User: A phenylalanine lies among the arginines of a site on RNA 2',3'-cyclic phosphodiesterase from Goodfellowiella coeruleoviolacea. How does this 64-residue minibinder meet it?

Target: MPAPTLCGVPRLFTALVPDDAVLRDLATALRPVQAALPEARWEPVERWHVTLCFHGQAEVADITAELRENARGLAAPTLRLAGAGTFQNPSGGVVWIGVAGVDSAGDQGLNRLAEASGADMGRFSGHLTVARWKDGRPLARRCREVAGELADYVSPAWTATDLVVMSSQLSPRGPRYTVEERVALRVP

Starting binder: MKKRYLAIIKKNNGEKIEVEADIEFYDGEIASIKYTYDGKVYDVDFLLGIGTDILDIKIIKNLD

Predicted structure:
Amino acid sequence: MPAPTLCGVPRLFTALVPDDAVLRDLATALRPVQAALPEARWEPVERWHVTLCFHGQAEVADITAELRENARGLAAPTLRLAGAGTFQNPSGGVVWIGVAGVDSAGDQGLNRLAEASGADMGRFSGHLTVARWKDGRPLARRCREVAGELADYVSPAWTATDLVVMSSQLSPRGPRYTVEERVALRVP
Amino acid sequence: MKKRYLAIIKKNNGEKIEVEADIEFYDGEIASIKYTYDGKVYDVDFLLGIGTDILDIKIIKNLD
Repeated sequence: MPAPTLCGVPRLFTALVPDDAVLRDLATALRPVQAALPEARWEPVERWHVTLCFHGQAEVADITAELRENARGLAAPTLRLAGAGTFQNPSGGVVWIGVAGVDSAGDQGLNRLAEASGADMGRFSGHLTVARWKDGRPLARRCREVAGELADYVSPAWTATDLVVMSSQLSPRGPRYTVEERVALRVP
Repeated sequence: MKKRYLAIIKKNNGEKIEVEADIEFYDGEIASIKYTYDGKVYDVDFLLGIGTDILDIKIIKNLD
């Protein structure tokens, strides 16, 4: 990893990355809707993640130490991807897949991980972004229809064993996310 | 690459604030914004898909 400059200090976030089997299951489920709506900006699998907290410009060591302290003793929750929806922000719109515990203990575990990561718990909602559309394009209705077609999607479960500290670097080809550190959770 | 702008941020509650902000673009859209308001620093990344109370950003002028 190259040394940061004054304007190159990395922008960090903490995330969960679903297991490969879950990512493959979602990719398969998305194929028909991707074929039906190629105009949407579909996120490549390499960018798929569940953001817990965006830290902004920060030092990896500081974020990692804070995470290790706050997450000490927390159990790895068992989660699944389920359902879909949309929301809008100044960059346009987002199609997301939901993330939830397999049961209430899993839901509570997910919320504890978000809180330990520094999330605003009044605003946190676990999700994985799969597509975007630009503001001012007539894609919003079609993207909402895609989310409706995915409303009954449910992935296999996975146990989220690590919090992943990632850096984000924006390039002409889009954001590039790099794993900087992992913080292991207690596996029951 | 971030550049500095004078901008108006419109919040979901209808509030508008005028700030000097560092704004980065991707594919013609705002990707992130960082600004200070009332002594507090805000840093928001829209590409990560995080929910936010920012409804819209109107750029008034480039300050660079």

Model: All structures and binding effects here are computed, not measured. The binder's loop from Phe46 to Ile50 lies across the site, with Leu48 against that phenylalanine, target Phe54, plus target Phe13 and Tyr177. Binder Asp43 and Asp45 form salt bridges with target Arg11.

User: Suppose the binder has arginine in place of Glu29, valine in place of Phe46 and tyrosine in place of Leu47. Does it become a poorer binder?

Model: Yes, far poorer, by prediction. No reliable pose emerges. Arginine may be repelled by target Lys134, which Glu29 touches, but the loop mutations could also be responsible.

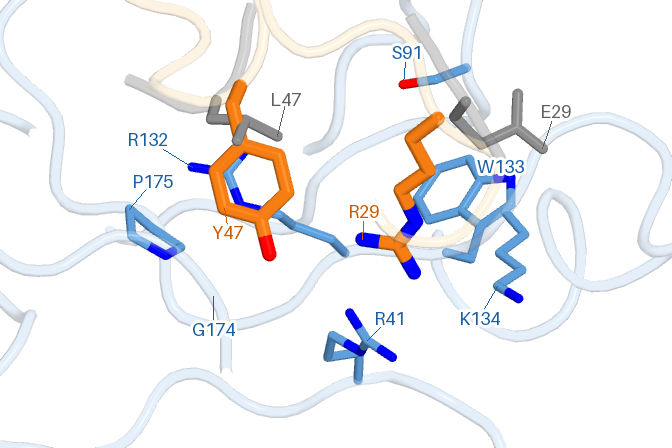
Arginine in place of Glu29 and tyrosine in place of Leu47 near target Arg132 and Lys134, with old side chains gray, new ones orange and target residues blue. In every panel, a dashed line is a polar contact in that particular model; the discussion ignores those that don't recur across predictions.

User: Does binding get worse or better with serine in place of Asp43?

Model: Worse, the predictions say. Serine still touches target Phe54 but loses the salt bridge to target Arg11. Binder Glu24 picks up that arginine, apparently without making up the loss.

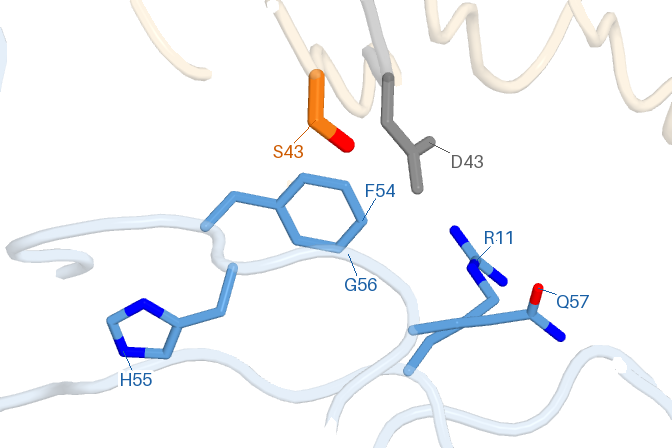
Serine in place of Asp43, near target Arg11 and Phe54.

User: Do isoleucine in place of Lys2, glutamate in place of Asp45, methionine in place of Phe46 and aspartate in place of Leu47 improve or worsen binding?

Model: They greatly worsen predicted binding, leaving the pose uncertain. Aspartate may poorly replace leucine's nonpolar contact with target Pro175, though its effect is not isolated.

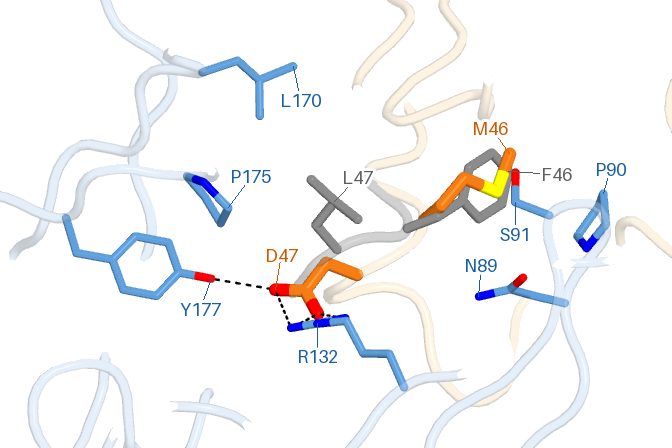
Aspartate in place of Leu47 and methionine in place of Phe46, near target Pro90 and Pro175.

User: Is the variant with arginine in place of Lys2, valine in place of Ile30, glutamate in place of Lys34 and aspartate in place of Leu48 poorer than the current lead?

Model: Yes, much poorer as modelled, with no dependable pose. One plausible cause is burying a charge among the target's aromatic rings, where Leu48 sits.

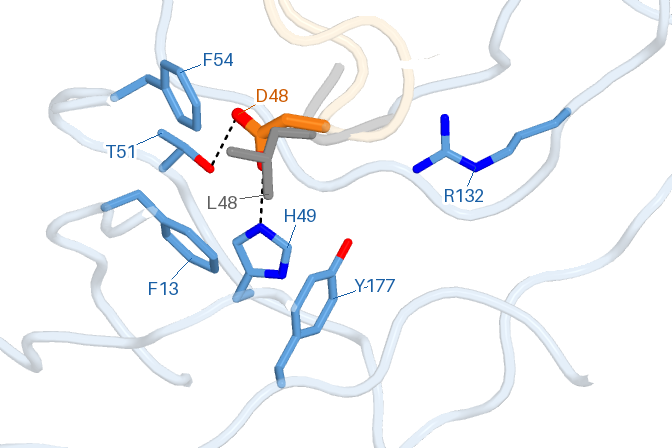
Aspartate in place of Leu48, near target Phe13, Phe54 and Tyr177.

User: Suppose it has glutamine in place of Glu29, valine in place of Ala31 and tyrosine in place of Phe46. Does binding suffer?

Model: Yes, severely, by prediction. The original residues meet target Lys134, Leu170 (faintly) and Pro90, respectively. Without a trustworthy new pose, contacts cannot explain the drop.

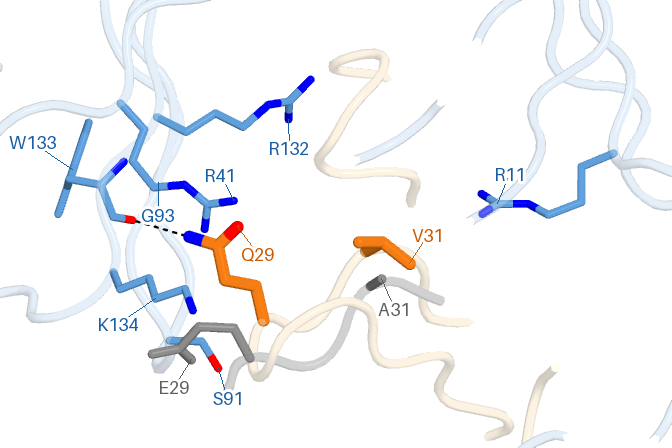
Glutamine in place of Glu29 and valine in place of Ala31, near target Ser91 and Lys134.

User: Is binding worse or better with serine in place of Leu47?

Model: Predicted to be worse, and the pose becomes uncertain. Leucine rests against target Arg132 and Pro175, and small, polar serine probably cannot fill that space.

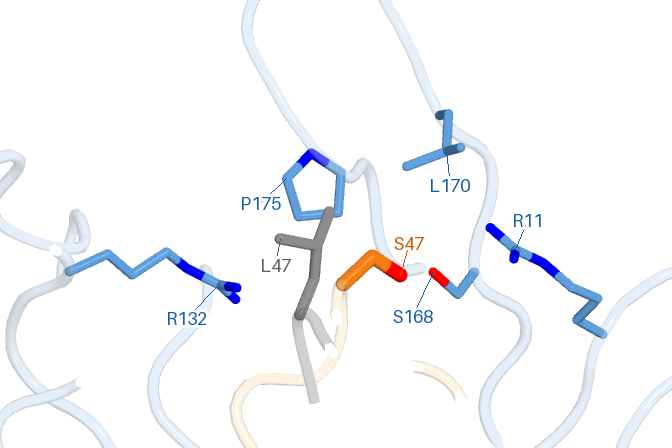
Serine in place of Leu47, near target Arg132 and Pro175.

User: Do serine in place of Asp43, histidines in place of Leu48 and Gly49, and tryptophan in place of Gly51 help or hurt?

Model: They hurt computed binding badly, and no clear pose remains. The Asp43 mutation is already unfavorable alone, and bulky rings replacing glycines may distort the loop whose backbone bonds to target His127.

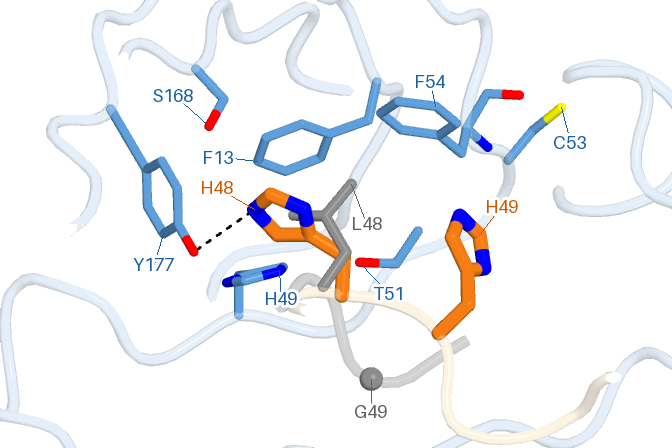
Histidines in place of Leu48 and Gly49, near target Phe13 and Phe54.

User: Is the variant with isoleucine in place of Phe46 a poorer binder?

Model: Yes, as predicted here, with an unsettled pose. Phe46 lies along target Asn89, Pro90 and Ser91, where a flat ring may fit better than a branched chain. The starting design remains the current lead.

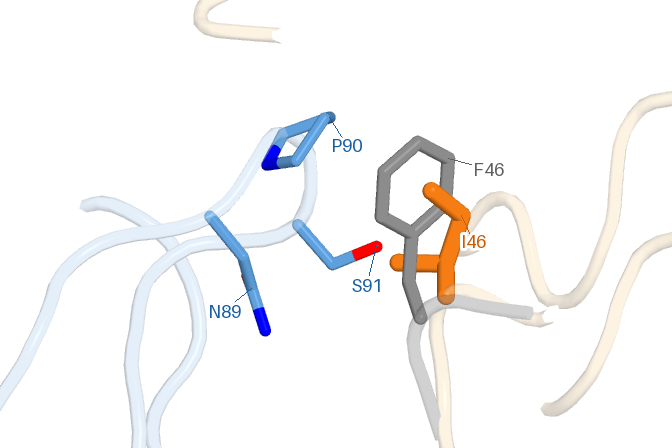
Isoleucine in place of Phe46, near target Asn89, Pro90 and Ser91.

User: Suppose it has lysines in place of Arg4 and Gly51, and leucine in place of Asp45. Is it poorer?

Model: No, it is predicted to be better and becomes the current lead. Leu45 gives up a salt bridge but offers target Phe54 a nonpolar partner, while binder Glu24 and Ser32 engage target Arg11. Lys51 reaches target Phe87, and Lys4 makes no lasting contact. Better packing may explain the gain, though no single mutation can take credit.

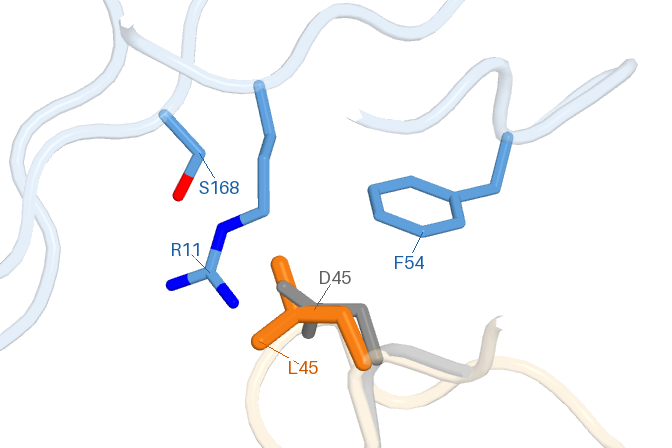
Leucine in place of Asp45, near target Arg11 and Phe54.

User: Does binding get worse or better with isoleucines in place of Lys2 and Lys34, leucine in place of Asp56 and glutamine in place of Asn62?

Model: Better, by prediction, so all are carried forward. Both isoleucines, on binder strands, meet target Leu6. Like-charge pairings disappear between binder Lys2 and target Arg11, and between binder Asp56 and target Asp135. Together these may outweigh binder Asp27's lost salt bridge to target Lys134. Gln62 has no steady contact.

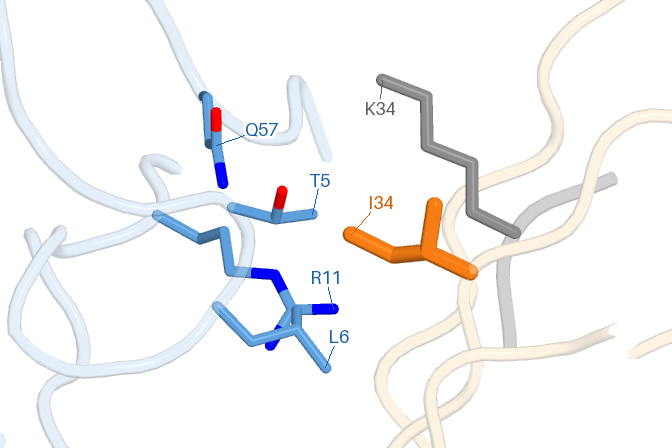
Isoleucine in place of Lys34, near target Leu6 and Gln57.

User: Do glutamate in place of Gly28, phenylalanine in place of Ala31 and tryptophan in place of Asp53 improve or worsen binding?

Model: They sharply worsen modelled binding, with no convincing pose. Tryptophan cannot keep Asp53's salt bridge to target Arg123, and the other enlargements may cause crowding.

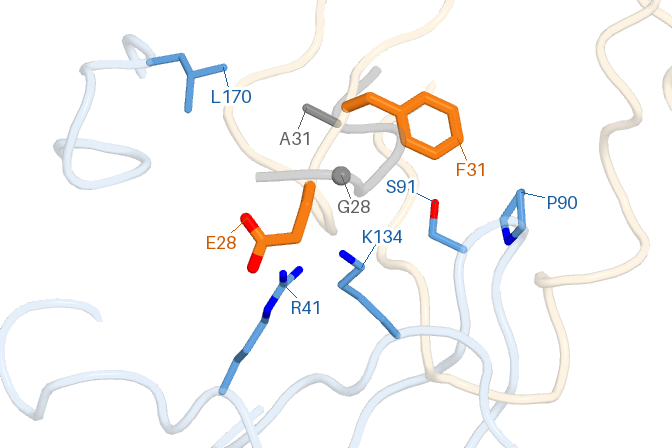
Glutamate in place of Gly28 and phenylalanine in place of Ala31, laid onto the earlier pose near target Lys134 and Leu170.

User: Is the variant with leucine in place of Ile2, arginine in place of Glu29, serine in place of Ile30 and isoleucine in place of Phe46 poorer than the current lead?

Model: Yes, far poorer by prediction, and it cannot be placed reliably. Glu29 now pairs with target Arg41 and Arg132, so reversing its charge probably adds to the cost of losing Phe46.

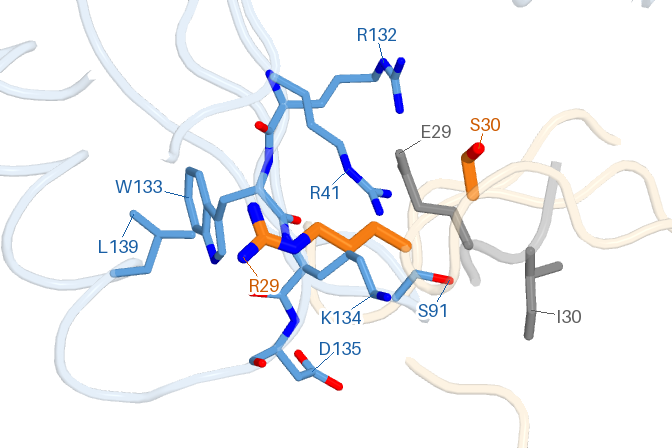
Arginine in place of Glu29 and serine in place of Ile30, laid onto the earlier pose near target Arg41, Ser91 and Arg132.

User: Suppose it has glycine in place of Asp22, methionine in place of Phe25 and phenylalanine in place of Glu29. Does binding weaken?

Model: No, it is expected to stay about the same, and the current lead stands. Phe29 loses the salt bridges but lies against target Arg41, Arg132 and Trp133, so packing may substitute for charge. The other positions hardly reach the target.

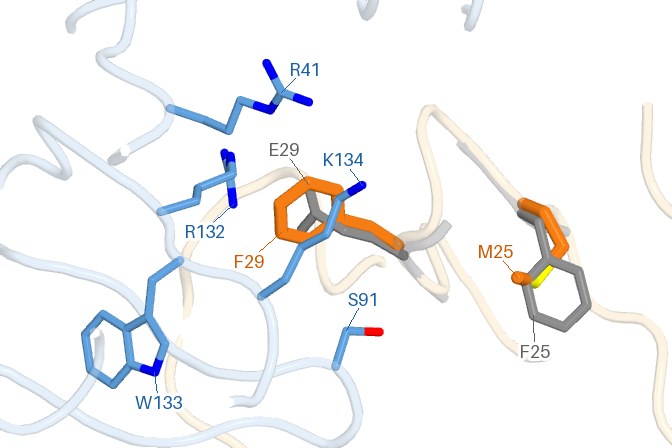
Phenylalanine in place of Glu29 and methionine in place of Phe25, with target Arg41, Arg132 and Trp133.

User: Is binding worse or better with glutamine in place of Phe25?

Model: Better, as computed, making this the current lead. Phe25 only grazes target Leu170, glutamine makes no steady contact, and binder Tyr26 loses touch with target Arg173. The contacts do not explain the gain.

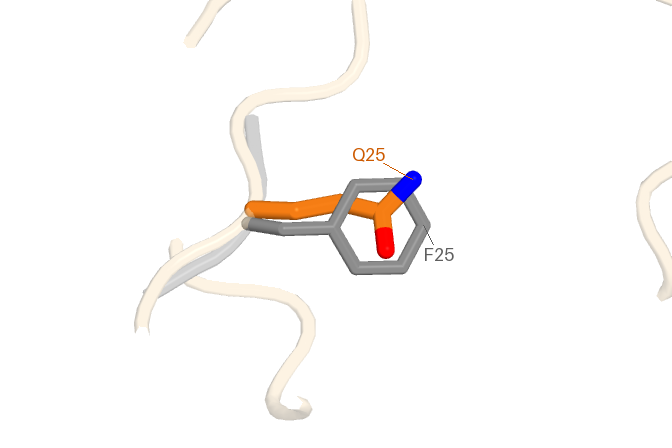
Glutamine in place of Phe25, with no target residue close enough to draw.

User: Do isoleucine in place of Val41, asparagines in place of Leu45 and Leu47, and aspartate in place of Leu56 improve or worsen binding?

Model: They worsen it greatly, the predictions say. Ile41 reaches target Pro4, and Asn47 gains backbone hydrogen bonds with target Arg132 and Tyr177. However, polar amides probably suit target Phe54 and Pro175 less than leucines do, and binder Glu29 loses its bridge to target Arg132.

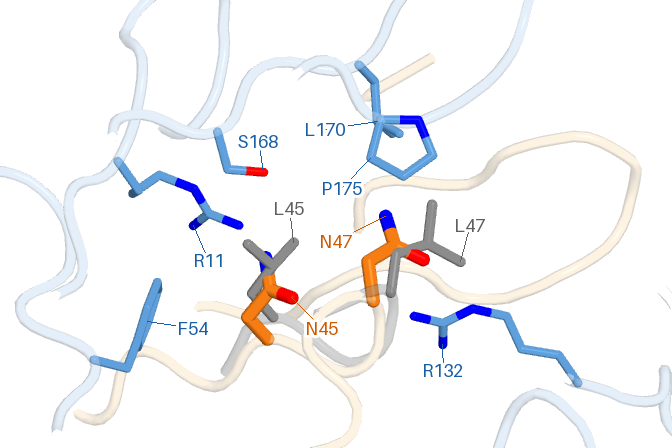
Asparagines in place of Leu45 and Leu47, near target Phe54, Arg132 and Pro175.

User: Is the variant with glutamate in place of Asp27, asparagine in place of Glu29 and leucine in place of Gly49 a poorer binder?

Model: Yes, far poorer as modelled. Glu27 keeps a salt bridge to target Arg41, but Asn29 forms none. Leu49 meets target Phe87, Asn89 and Val94, while the backbone bond to target Thr129 disappears and the pose shifts, suggesting too little room.

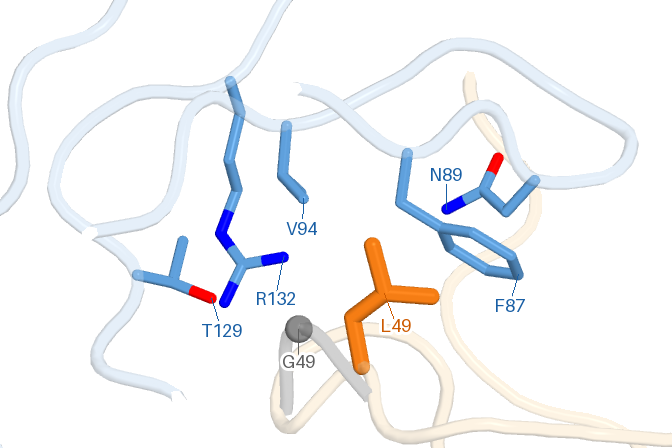
Leucine in place of Gly49, near target Phe87, Val94 and Thr129.

User: Suppose it has alanine in place of Glu29. Is it poorer?

Model: Yes, by prediction. Alanine touches only target Ser91, losing target Arg41, Arg132 and Lys134. Since the phenylalanine variant holds up, reach may matter here as well as charge.

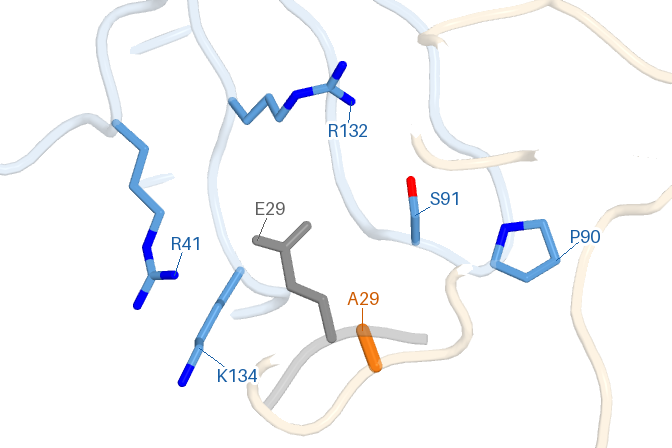
Alanine in place of Glu29, near target Arg41, Ser91 and Arg132.

User: Which design is best overall?

Model: The one combining Ile2, Lys4, Gln25, Ile34, Leu45, Lys51, Leu56 and Gln62. It is predicted to bind far better than the start, with a confidently modelled interface.

Final binder: MIKKYLAIIKKNNGEKIEVEADIEQYDGEIASIIYTYDGKVYDVLFLLGIKTDILLIKIIKQLD

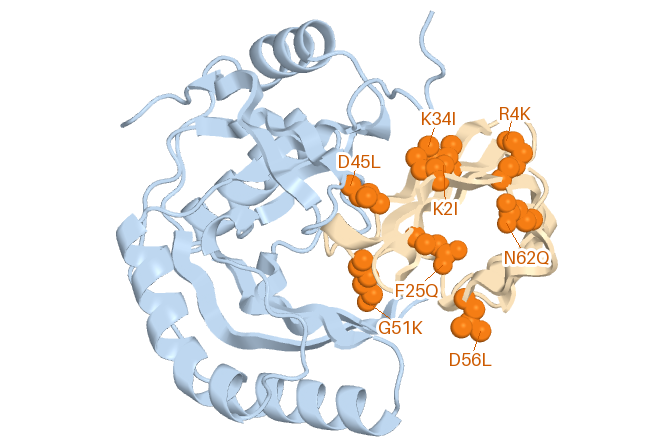
The final complex, with the target pale blue, the binder pale orange and mutated side chains as orange spheres.

User: What does this target want from a binder?

Model: The predictions favor a nonpolar center: binder Leu45 and Leu48 on target Phe54, binder Phe46 on target Pro90, and binder Leu47 on target Arg132 and Pro175. Binder Gly49 appears best left small, its backbone bonding to target His127 and Thr129.

Around that center, they favor acids facing arginines: binder Glu24 and Asp43 at target Arg11, binder Asp27 and Glu29 at target Arg41, and binder Asp53 at target Arg123. An aromatic ring may also serve at binder position 29.

They disfavor serine at binder positions 43 or 47, isoleucine at 46 and alanine at 29. Less certainly, since these mutations come in groups, they argue against positive charge at 2 or 29, polar side chains at 45 or 48, and bulk at 49.